The starting design was an antibody Fv modelled against the molybdopterin synthase sulfur carrier subunit from Pseudomonadota. All structures and binding effects described here were predicted by computation, not measured.

Starting design: VH: QVQLVQSGAEVKKPGSSVKVSCKASGGSSGYGSIHWVRQAPGQGLEWMGIIITPVGTAYYNQRFKGRVTITADESTSTAYMELSSLRSEDTAVYYCARRNPANYFNHGFAVWGQGTLVTVSS VL: DIVMTQTPLSLSVTPGQPASISCRSSQSLLEALNMNSLHWYLQKPGQSPQLLIYEATNRASGVPDRFSGSGSGTDFTLKISRVEAEDVGVYYCMQWYQSPTTFGQGTKLEIK

Target: MKVSVRLFGALSEYADPPQLELEVADGARIAEVRAGLRERLLATSPGFKEGLLRVSAFADSRRVLRDEDPVPGDGQLAILPPVSGG

A model of the two together, with the target as the first chain:
């Protein structure tokens, strides 16, 4: 299935447009999307710091998703890095 | 606040090249990913491409493939757009633009350079 | 490429009256978080474009509340509740849902 991941915050500086499309298996979980996103960002951005990706949360239109959650049926995801504290 | 300051107007002959600079300054950061947009006299806006910083990868509108090169110099916080094989149709104002990364959800182009008029005439 | 179609292309408005500009995309711009990758700009005479509305509905910093954006998917609207003389210029919608980013043709707003 095709998954679209919209990049926010610091992650939005890594793509044009600030989203990436991934192909994952039907029934895939968010962990598989995180892994696919990691591979894509490392392939296009060798200096990319993986730590940012590890601490970032995925969400759909309704809630924050955990790595064990299934990919939403519409394939529409956002990834939300931590907001820098003031 | 981040500002984008572009190089001055240029007059060029057909078949030559032009290289426009866009220097980021102000705020806490002087640069980020830079878009290039042009506007022919009396016409609308046309996106030319982007350079993704800090990576340095550029993506181009296919309409300009082979004629546009977009680069950046991190040490000077300056992006460049070079358009080659100029034609009279390339007469336009050339803008650089970027998002404001401090606005977490805003993917619009919040900051624009002042524009650079490039005139192509014999 | 995603085609952005604006209507009308020209608008002549009495000061104090409302104005409405439509933008239609050739495919859905709806993305995650129920946001739409659709942005509005004003280019005043002799100036660079300036961001008015981002993600279809959010006013950019410093933009007066007489400006509002609405719509989702393929149909979007920019409204000005009471037009002022400083609102003269050309309005553009833009999508950054997919590359290349594309603009509408522009809507020229004039005071009559």
């Amino acid at each position: 299935m095709k998954v679209s991941v919209r990049l926010f915050g610091a992650l939005s500086e890594y793509a044009d447009p600030p989203q990436l499309e991934l192909e994952v298996a039907d029934g895939a979980r968010i962990a598989e999307v995180r892994a696919g996103l990691r591979e894509r960002l490392l392939a296009t951005s060798p200096g990319f710091k993986e730590g940012l990706l590890r601490v970032s949360a995925f969400a759909d239109s309704r809630r924050v998703l955990r790595d064990e959650d299934p990919v939403p049926g519409d394939g529409q995801l956002a990834i939300l890095p931590p907001v820098s504290g003031g | 606040q981040v500002q984008l300051v572009q190089s001055g107007a240029e007059v060029k002959k057909p078949g030559s090249s032009v290289k426009v600079s866009c220097k980021a300054s102000g705020g806490s950061s002087g640069y980020g990913s830079i878009h290039w947009v042009r506007q022919a006299p009396g016409q609308g806006l046309e996106w030319m491409g982007i350079i993704i910083t800090p990576v340095g990868t550029a993506y181009y509108n296919q309409r300009f493939k082979g004629r546009v090169t977009i680069t950046a110099d991190e040490s000077t916080s300056t992006a460049y757009m070079e358009l080659s094989s100029l034609r009279s149709e390339d007469t336009a104002v050339y803008y650089c633009a970027r998002r404001n990364p401090a606005n977490y959800f805003n993917h619009g182009f919040a900051v624009w350079g002042q524009g650079t008029l490039v005139t192509v005439s014999s | 490429d995603i085609v952005m179609t604006q209507t009308p292309l020209s608008l002549s408005v009495t000061p104090g009256q409302p104005a409405s500009i439509s933008c239609r995309s050739s495919q859905s711009l709806l993305e995650a978080l129920n946001m739409n990758s659709l942005h509005w700009y004003l280019q005043k005479p002799g100036q660079s474009p300036q961001l008015l509305i981002y993600e279809a509905t959010n006013r950019a910093s410093g933009v007066p509340d007489r400006f509002s954006g609405s719509g989702s998917g393929t149909d979007f609207t920019l409204k000005i509740s009471r037009v002022e003389a400083e609102d003269v210029g050309v309005y553009y919608c833009m999508q950054w849902y997919q590359s290349p980013t594309t603009f509408g043709q522009g809507t020229k707003l004039e005071i009559k």

Numbering is sequential along each chain. Antibody residues carry VH or VL, and all others belong to the target. VL E31, VL S37 and VL E55 made polar contacts with R6, on a target strand, while CDR-L1 and CDR-H3 gathered around nearby F8. VH S33 and VH R99 held the helical residue E13, and CDR-H2 and CDR-L3 met at the loop residue D16. Each mutant was compared with the parent sequence, the best design up to that point.

VL A32S/S99R was predicted to bind worse. VL A32 had rested against L77 and A78, and VL S99 had hydrogen-bonded to D16. The mutant could not be placed reliably, so either added polarity at the first site or added bulk at the second might have been responsible.

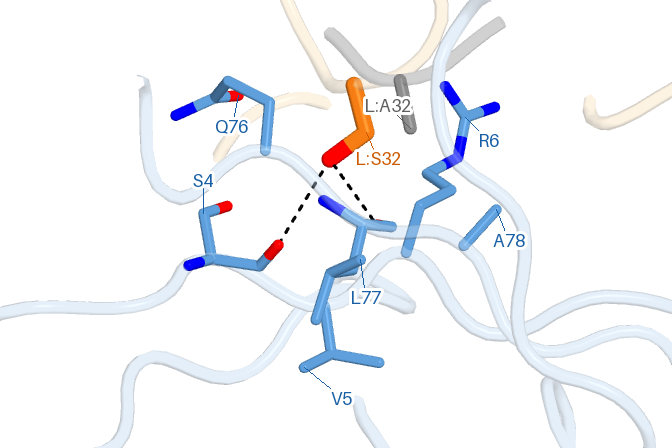
VL A32S is shown near target L77 and A78, with the old side chain gray, the new one orange and target residues blue. Only one of the repeated predictions is pictured each time, with dashes for its possible hydrogen bonds; the text goes by what most predictions agree on, which may be fewer bonds.

VH I50S/I52Y was predicted to be tolerated, without displacing the parent sequence. In CDR-H2, the serine replaced packing against D16 with a hydrogen bond, and the tyrosine reached E13 as well as Y14. VL S99 lost its own bond to D16, so gains and losses may have cancelled.

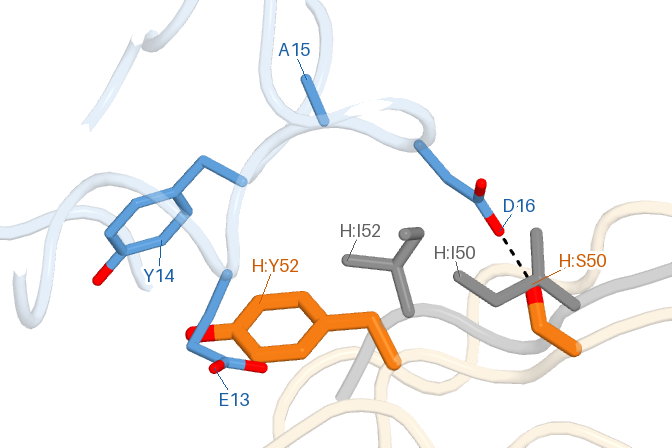
VH I50S/I52Y is shown beside target E13, Y14 and D16.

With VL S37Y, predicted affinity fell. The small CDR-L1 serine had hydrogen-bonded to R6. A ring may not fit there, although the model offered no dependable complex in which to check.

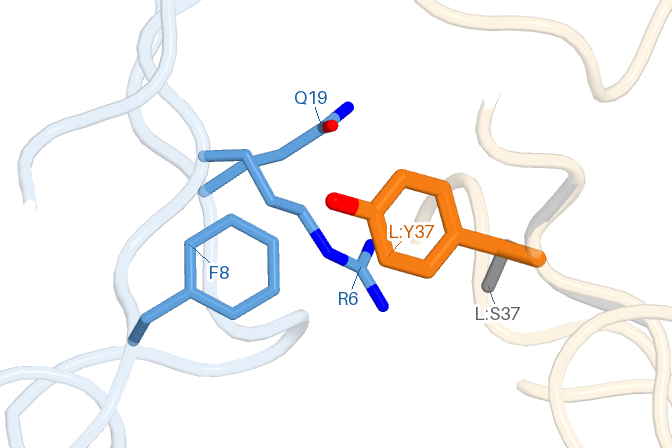
VL S37Y is overlaid on the parent sequence's pose, near target R6, F8 and Q19.

VH G32K/F105I was less likely to bind, by the model. VH G32 had only grazed E13, whereas VH F105 lay against F8. Losing that aromatic pairing is a plausible cost, but the mutant's placement was uncertain and neither mutation was tried alone.

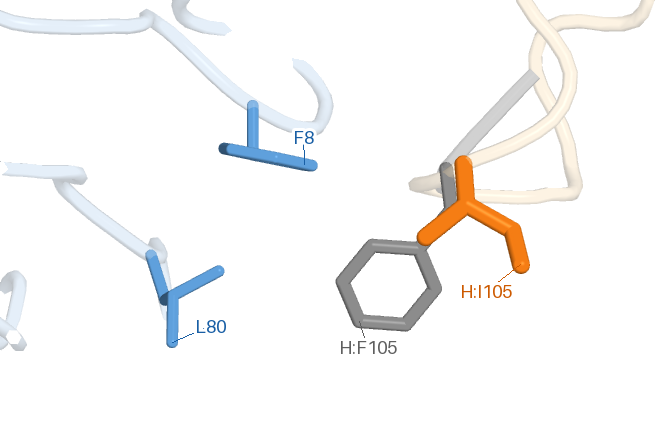
VH F105I is shown with target F8 and L80.

VH R99K/A102S with VL E31Y raised predicted affinity and became the parent sequence. The lysine kept the arginine's hydrogen bond to S12 and salt bridge to E13, while VH position 102 made no lasting contact before or after. VL Y31 gave up a salt bridge to R6 but lay against both R6 and F8, a pair well suited to an aromatic ring. Elsewhere, VH N106 gained contacts with L7 and P18, and VH S33 lost its bonds to E13. No single mutation can be credited.

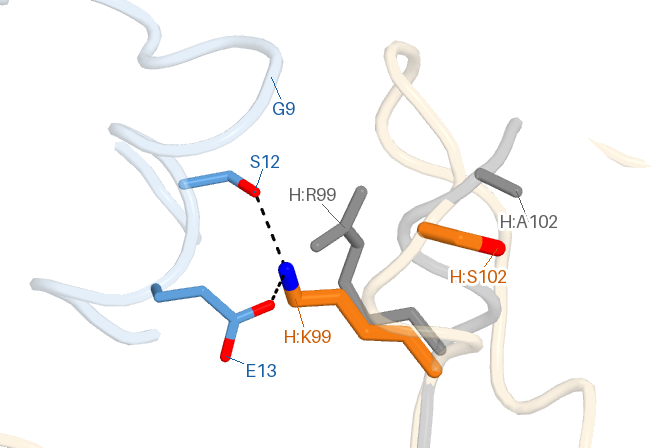
VH R99K/A102S is shown with target G9, S12 and E13.

VH S33N/N106G with VL Y31E was predicted to be highly damaging. VH S33 had been only brushing E13, but VH N106 had hydrogen-bonded to R6 and the L7 backbone, and VL Y31 had covered R6 and F8. No reliable binding mode emerged, perhaps because two supports along that stretch went at once.

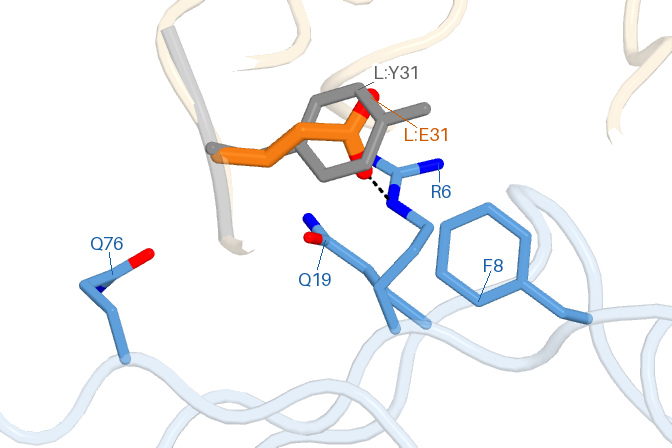
VL Y31E is shown near target R6 and F8.

VH Y104I was predicted to bind far better and was carried forward. The CDR-H3 tyrosine had spread across F8, G9, L80, P81 and V83, hydrogen-bonding to the target backbone, whereas isoleucine touched just G9 and V83. Those reduced contacts do not explain the gain. However, VH S33 regained its bonds to E13 and VH Y59 returned to D16, so the smaller residue may have let the antibody seat better.

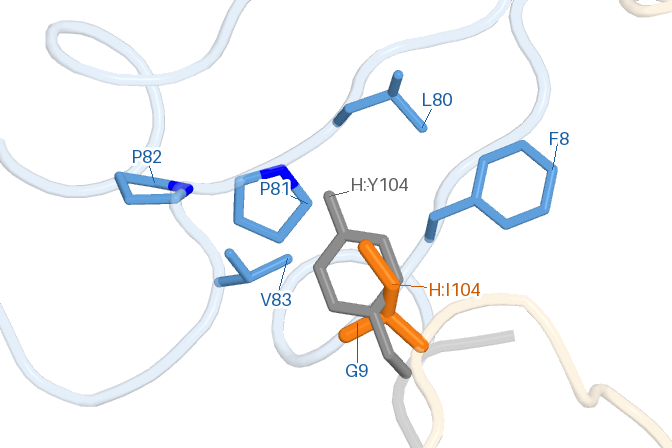
VH Y104I is shown among target F8, G9, P81 and V83.

Predicted affinity fell sharply with VL Q98Y. Both side chains merely skimmed P17 from CDR-L3. VL Y97 picked up Q19 and VL L33 lost D60, but these modest shifts leave so large a penalty unexplained.

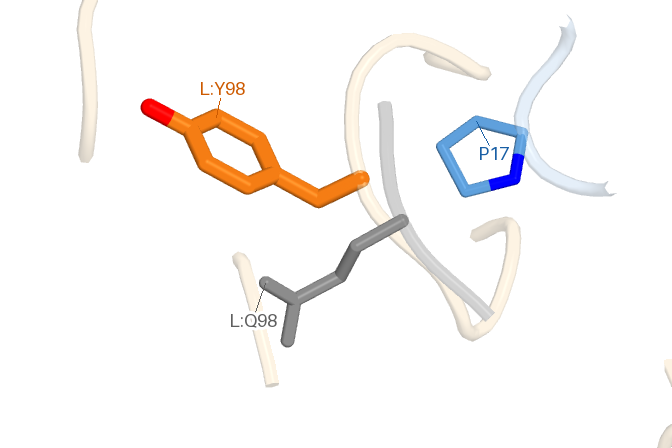
VL Q98Y is shown beside target P17.

VH H107W with VL Q98L was inferior by the score. Tryptophan preserved the histidine's packing against R6, F8, S12 and P18 but not its hydrogen bond to the L7 backbone, and VH S33 again let go of E13. These polar losses may have mattered. VL L98 stayed marginal to P17, yet the previous mutant cautions against assuming it was harmless.

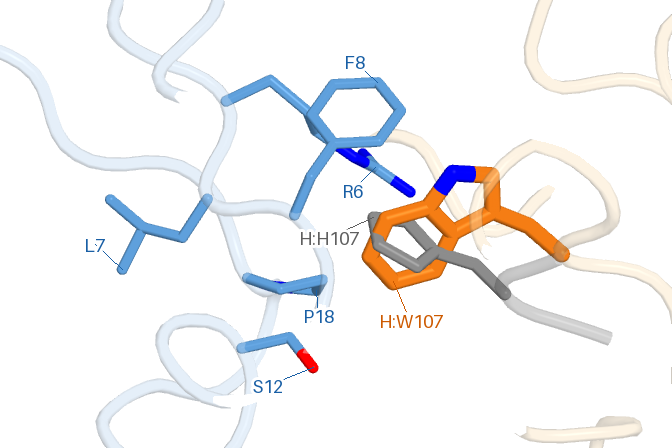
VH H107W is shown with target R6, L7, F8, S12 and P18.

VH K99R left predicted affinity about level, and lysine was retained. Arginine kept the salt bridge to E13 while trading the S12 hydrogen bond for packing against G9 and E13. The shared positive charge seems more important than the exact shape.

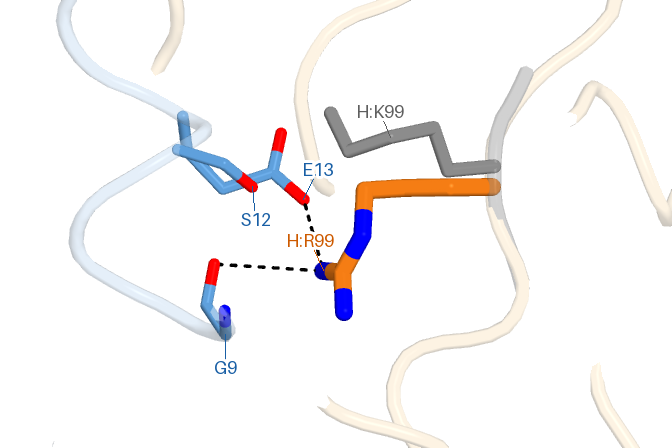
VH K99R is shown near target G9, S12 and E13.

The model rated VH S33F much less likely to bind. This CDR-H1 serine had bonded to E13 through both backbone and side chain. Phenylalanine lacks the hydroxyl and probably crowds the helix, though no trustworthy arrangement was found to confirm this.

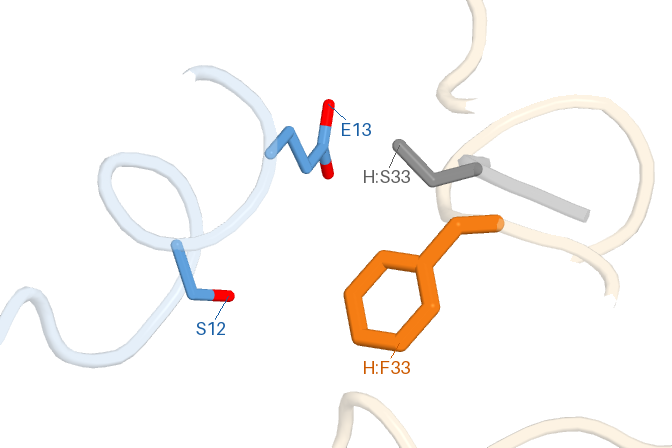
VH S33F is shown beside target S12 and E13.

VH G32A/I52L was predicted to be advantageous and became the parent sequence. The alanine, like the glycine, scarcely reached E13, and the leucine kept A15 while releasing Y14. VH I104 gained P81 and VH V55 lost S45. The contacts give no clear reason for the improvement, although alanine might steady CDR-H1 by limiting backbone freedom.

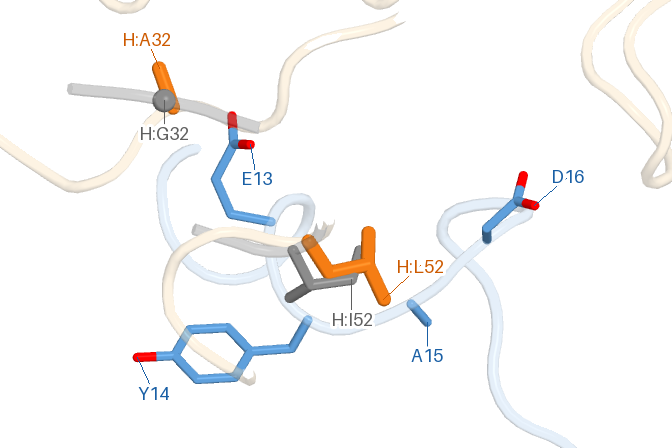
VH G32A/I52L is shown with target E13, Y14, A15 and D16.

VH S33Y/P54M was far inferior by the score. Tyrosine leaned on E13 without the serine's hydrogen bonds, and the salt bridge from VH K99 disappeared too. In CDR-H2, methionine kept the proline's contact with Y14, lost E13 and moved a backbone bond from S45 to G47. Together with VH S33F, this suggests that a ring at VH position 33 disrupts the polar network around E13.

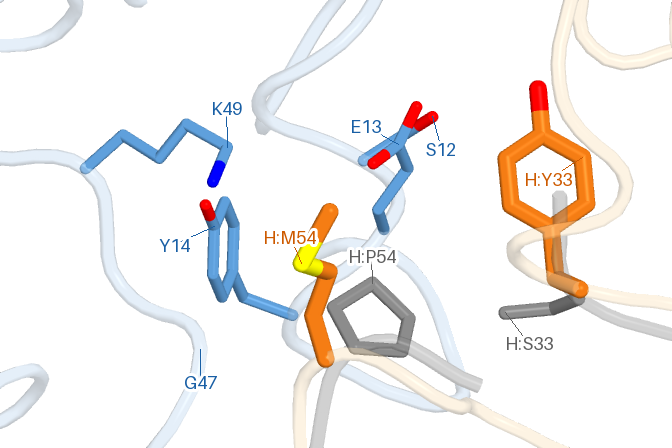
VH S33Y/P54M is shown near target E13, Y14 and G47.

VH I104Y with VL Y31E/W96R was predicted to bind much worse. The tyrosine recovered its broad footprint around G9 and P81, but had already compared poorly with isoleucine on its own. VL E31 exchanged F8 packing for a salt bridge to R6. VL R96 formed a salt bridge to D16 while losing the tryptophan's contacts with R6 and P17. The added charge pairs evidently did not offset the costs.

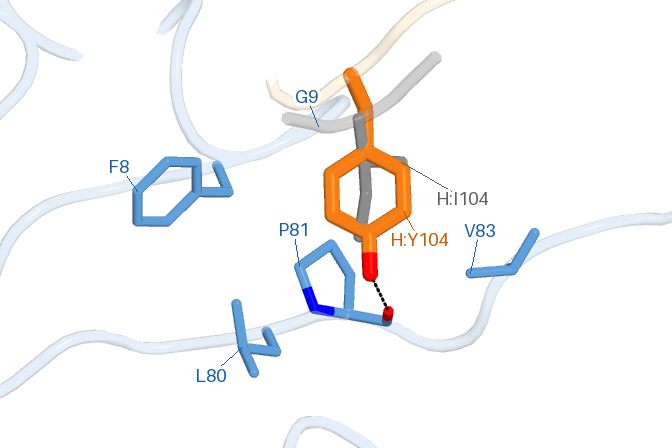
VH I104Y is shown among target F8, G9, L80, P81 and V83.

For VH K99H with VL Y31E/A32Y, predicted affinity fell steeply. Histidine, usually uncharged, kept the bond to S12 but not the salt bridge to E13. VL E31 paired with R6, and VL Y32 reached D60 while leaving Q76 and L77. Target F8 lost contact with VL position 31, VL L33 and VH F105, so uncovering its ring may have contributed.

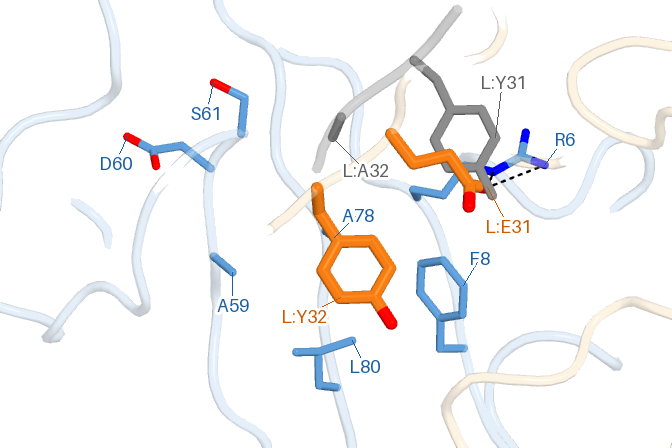
VL Y31E/A32Y is shown with target R6, F8, D60 and A78.

VL Y31D/A32L was predicted to be strongly damaging. Aspartate, like glutamate, formed a salt bridge to R6 and abandoned F8. Leucine kept the alanine's contacts and added D60, but VH S33 and VH H107 lost bonds to the target backbone. The acid may be a poor substitute for the ring, or the larger neighbour may have shifted the fit.

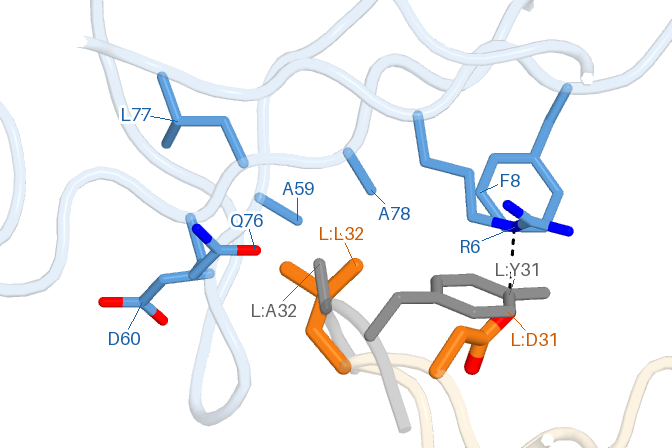
VL Y31D/A32L is shown near target R6, F8, D60 and L77.

VH S29N with VL S37Q was far less likely to bind, by the model. Neither residue at VH position 29 held the target steadily. Glutamine kept the serine's hydrogen bond to R6 and also pressed against that arginine, while VL Y31 engaged S4 and both it and VL L33 left F8. As with VL S37Y, extra bulk may have disturbed CDR-L1.

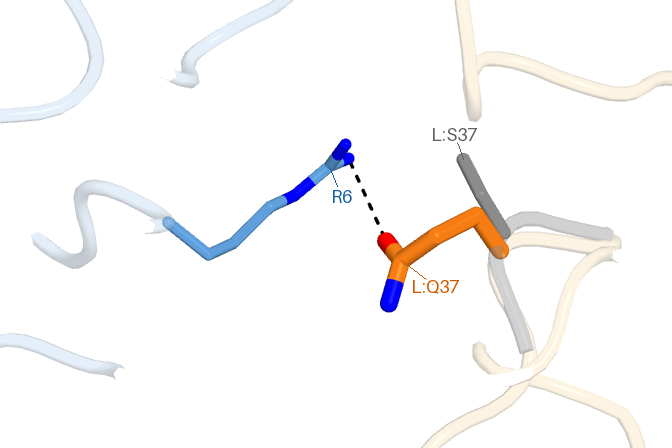
VL S37Q is shown beside target R6.

The best design of the series carried VH G32A/I52L/R99K/A102S/Y104I and VL E31Y. It was predicted to bind far better than the start, with a confidently modelled interface.

Its sequence: VH: QVQLVQSGAEVKKPGSSVKVSCKASGGSSGYASIHWVRQAPGQGLEWMGIILTPVGTAYYNQRFKGRVTITADESTSTAYMELSSLRSEDTAVYYCARKNPSNIFNHGFAVWGQGTLVTVSS VL: DIVMTQTPLSLSVTPGQPASISCRSSQSLLYALNMNSLHWYLQKPGQSPQLLIYEATNRASGVPDRFSGSGSGTDFTLKISRVEAEDVGVYYCMQWYQSPTTFGQGTKLEIK

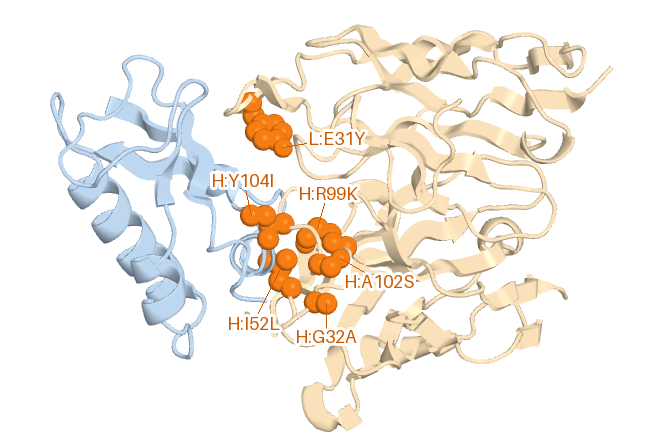
The whole final complex is shown with the target pale blue, the antibody pale orange and side chains that differ from the start as orange spheres.

Against this target, the predictions favor enclosing F8 with aromatic and hydrophobic side chains: VL Y31, VL L33, VL M35 and VH F105, joined by VH H107, which also bonds to the L7 backbone. They favor small hydrogen-bonding residues facing the target's charges, namely VH S33 at E13, VL S37 at R6 and VL S99 at D16. Lysine or arginine at VH position 99 supplies a positive partner for E13, and VL W96 covers the loop from D16 to P18. Beside G9, isoleucine is strongly preferred to tyrosine at VH position 104, and the pair VH A32/L52 is favored near the E13 helix.

The predictions disfavor bulk at VH position 33 and VL position 37, and tyrosine at VL position 98. Acids at VL position 31 and replacements of VL A32 also look unfavorable, although they were seen only alongside other mutations. An extra salt bridge or a wider footprint did not by itself mean higher predicted affinity; the favored design kept F8 covered and the polar contacts to E13 intact.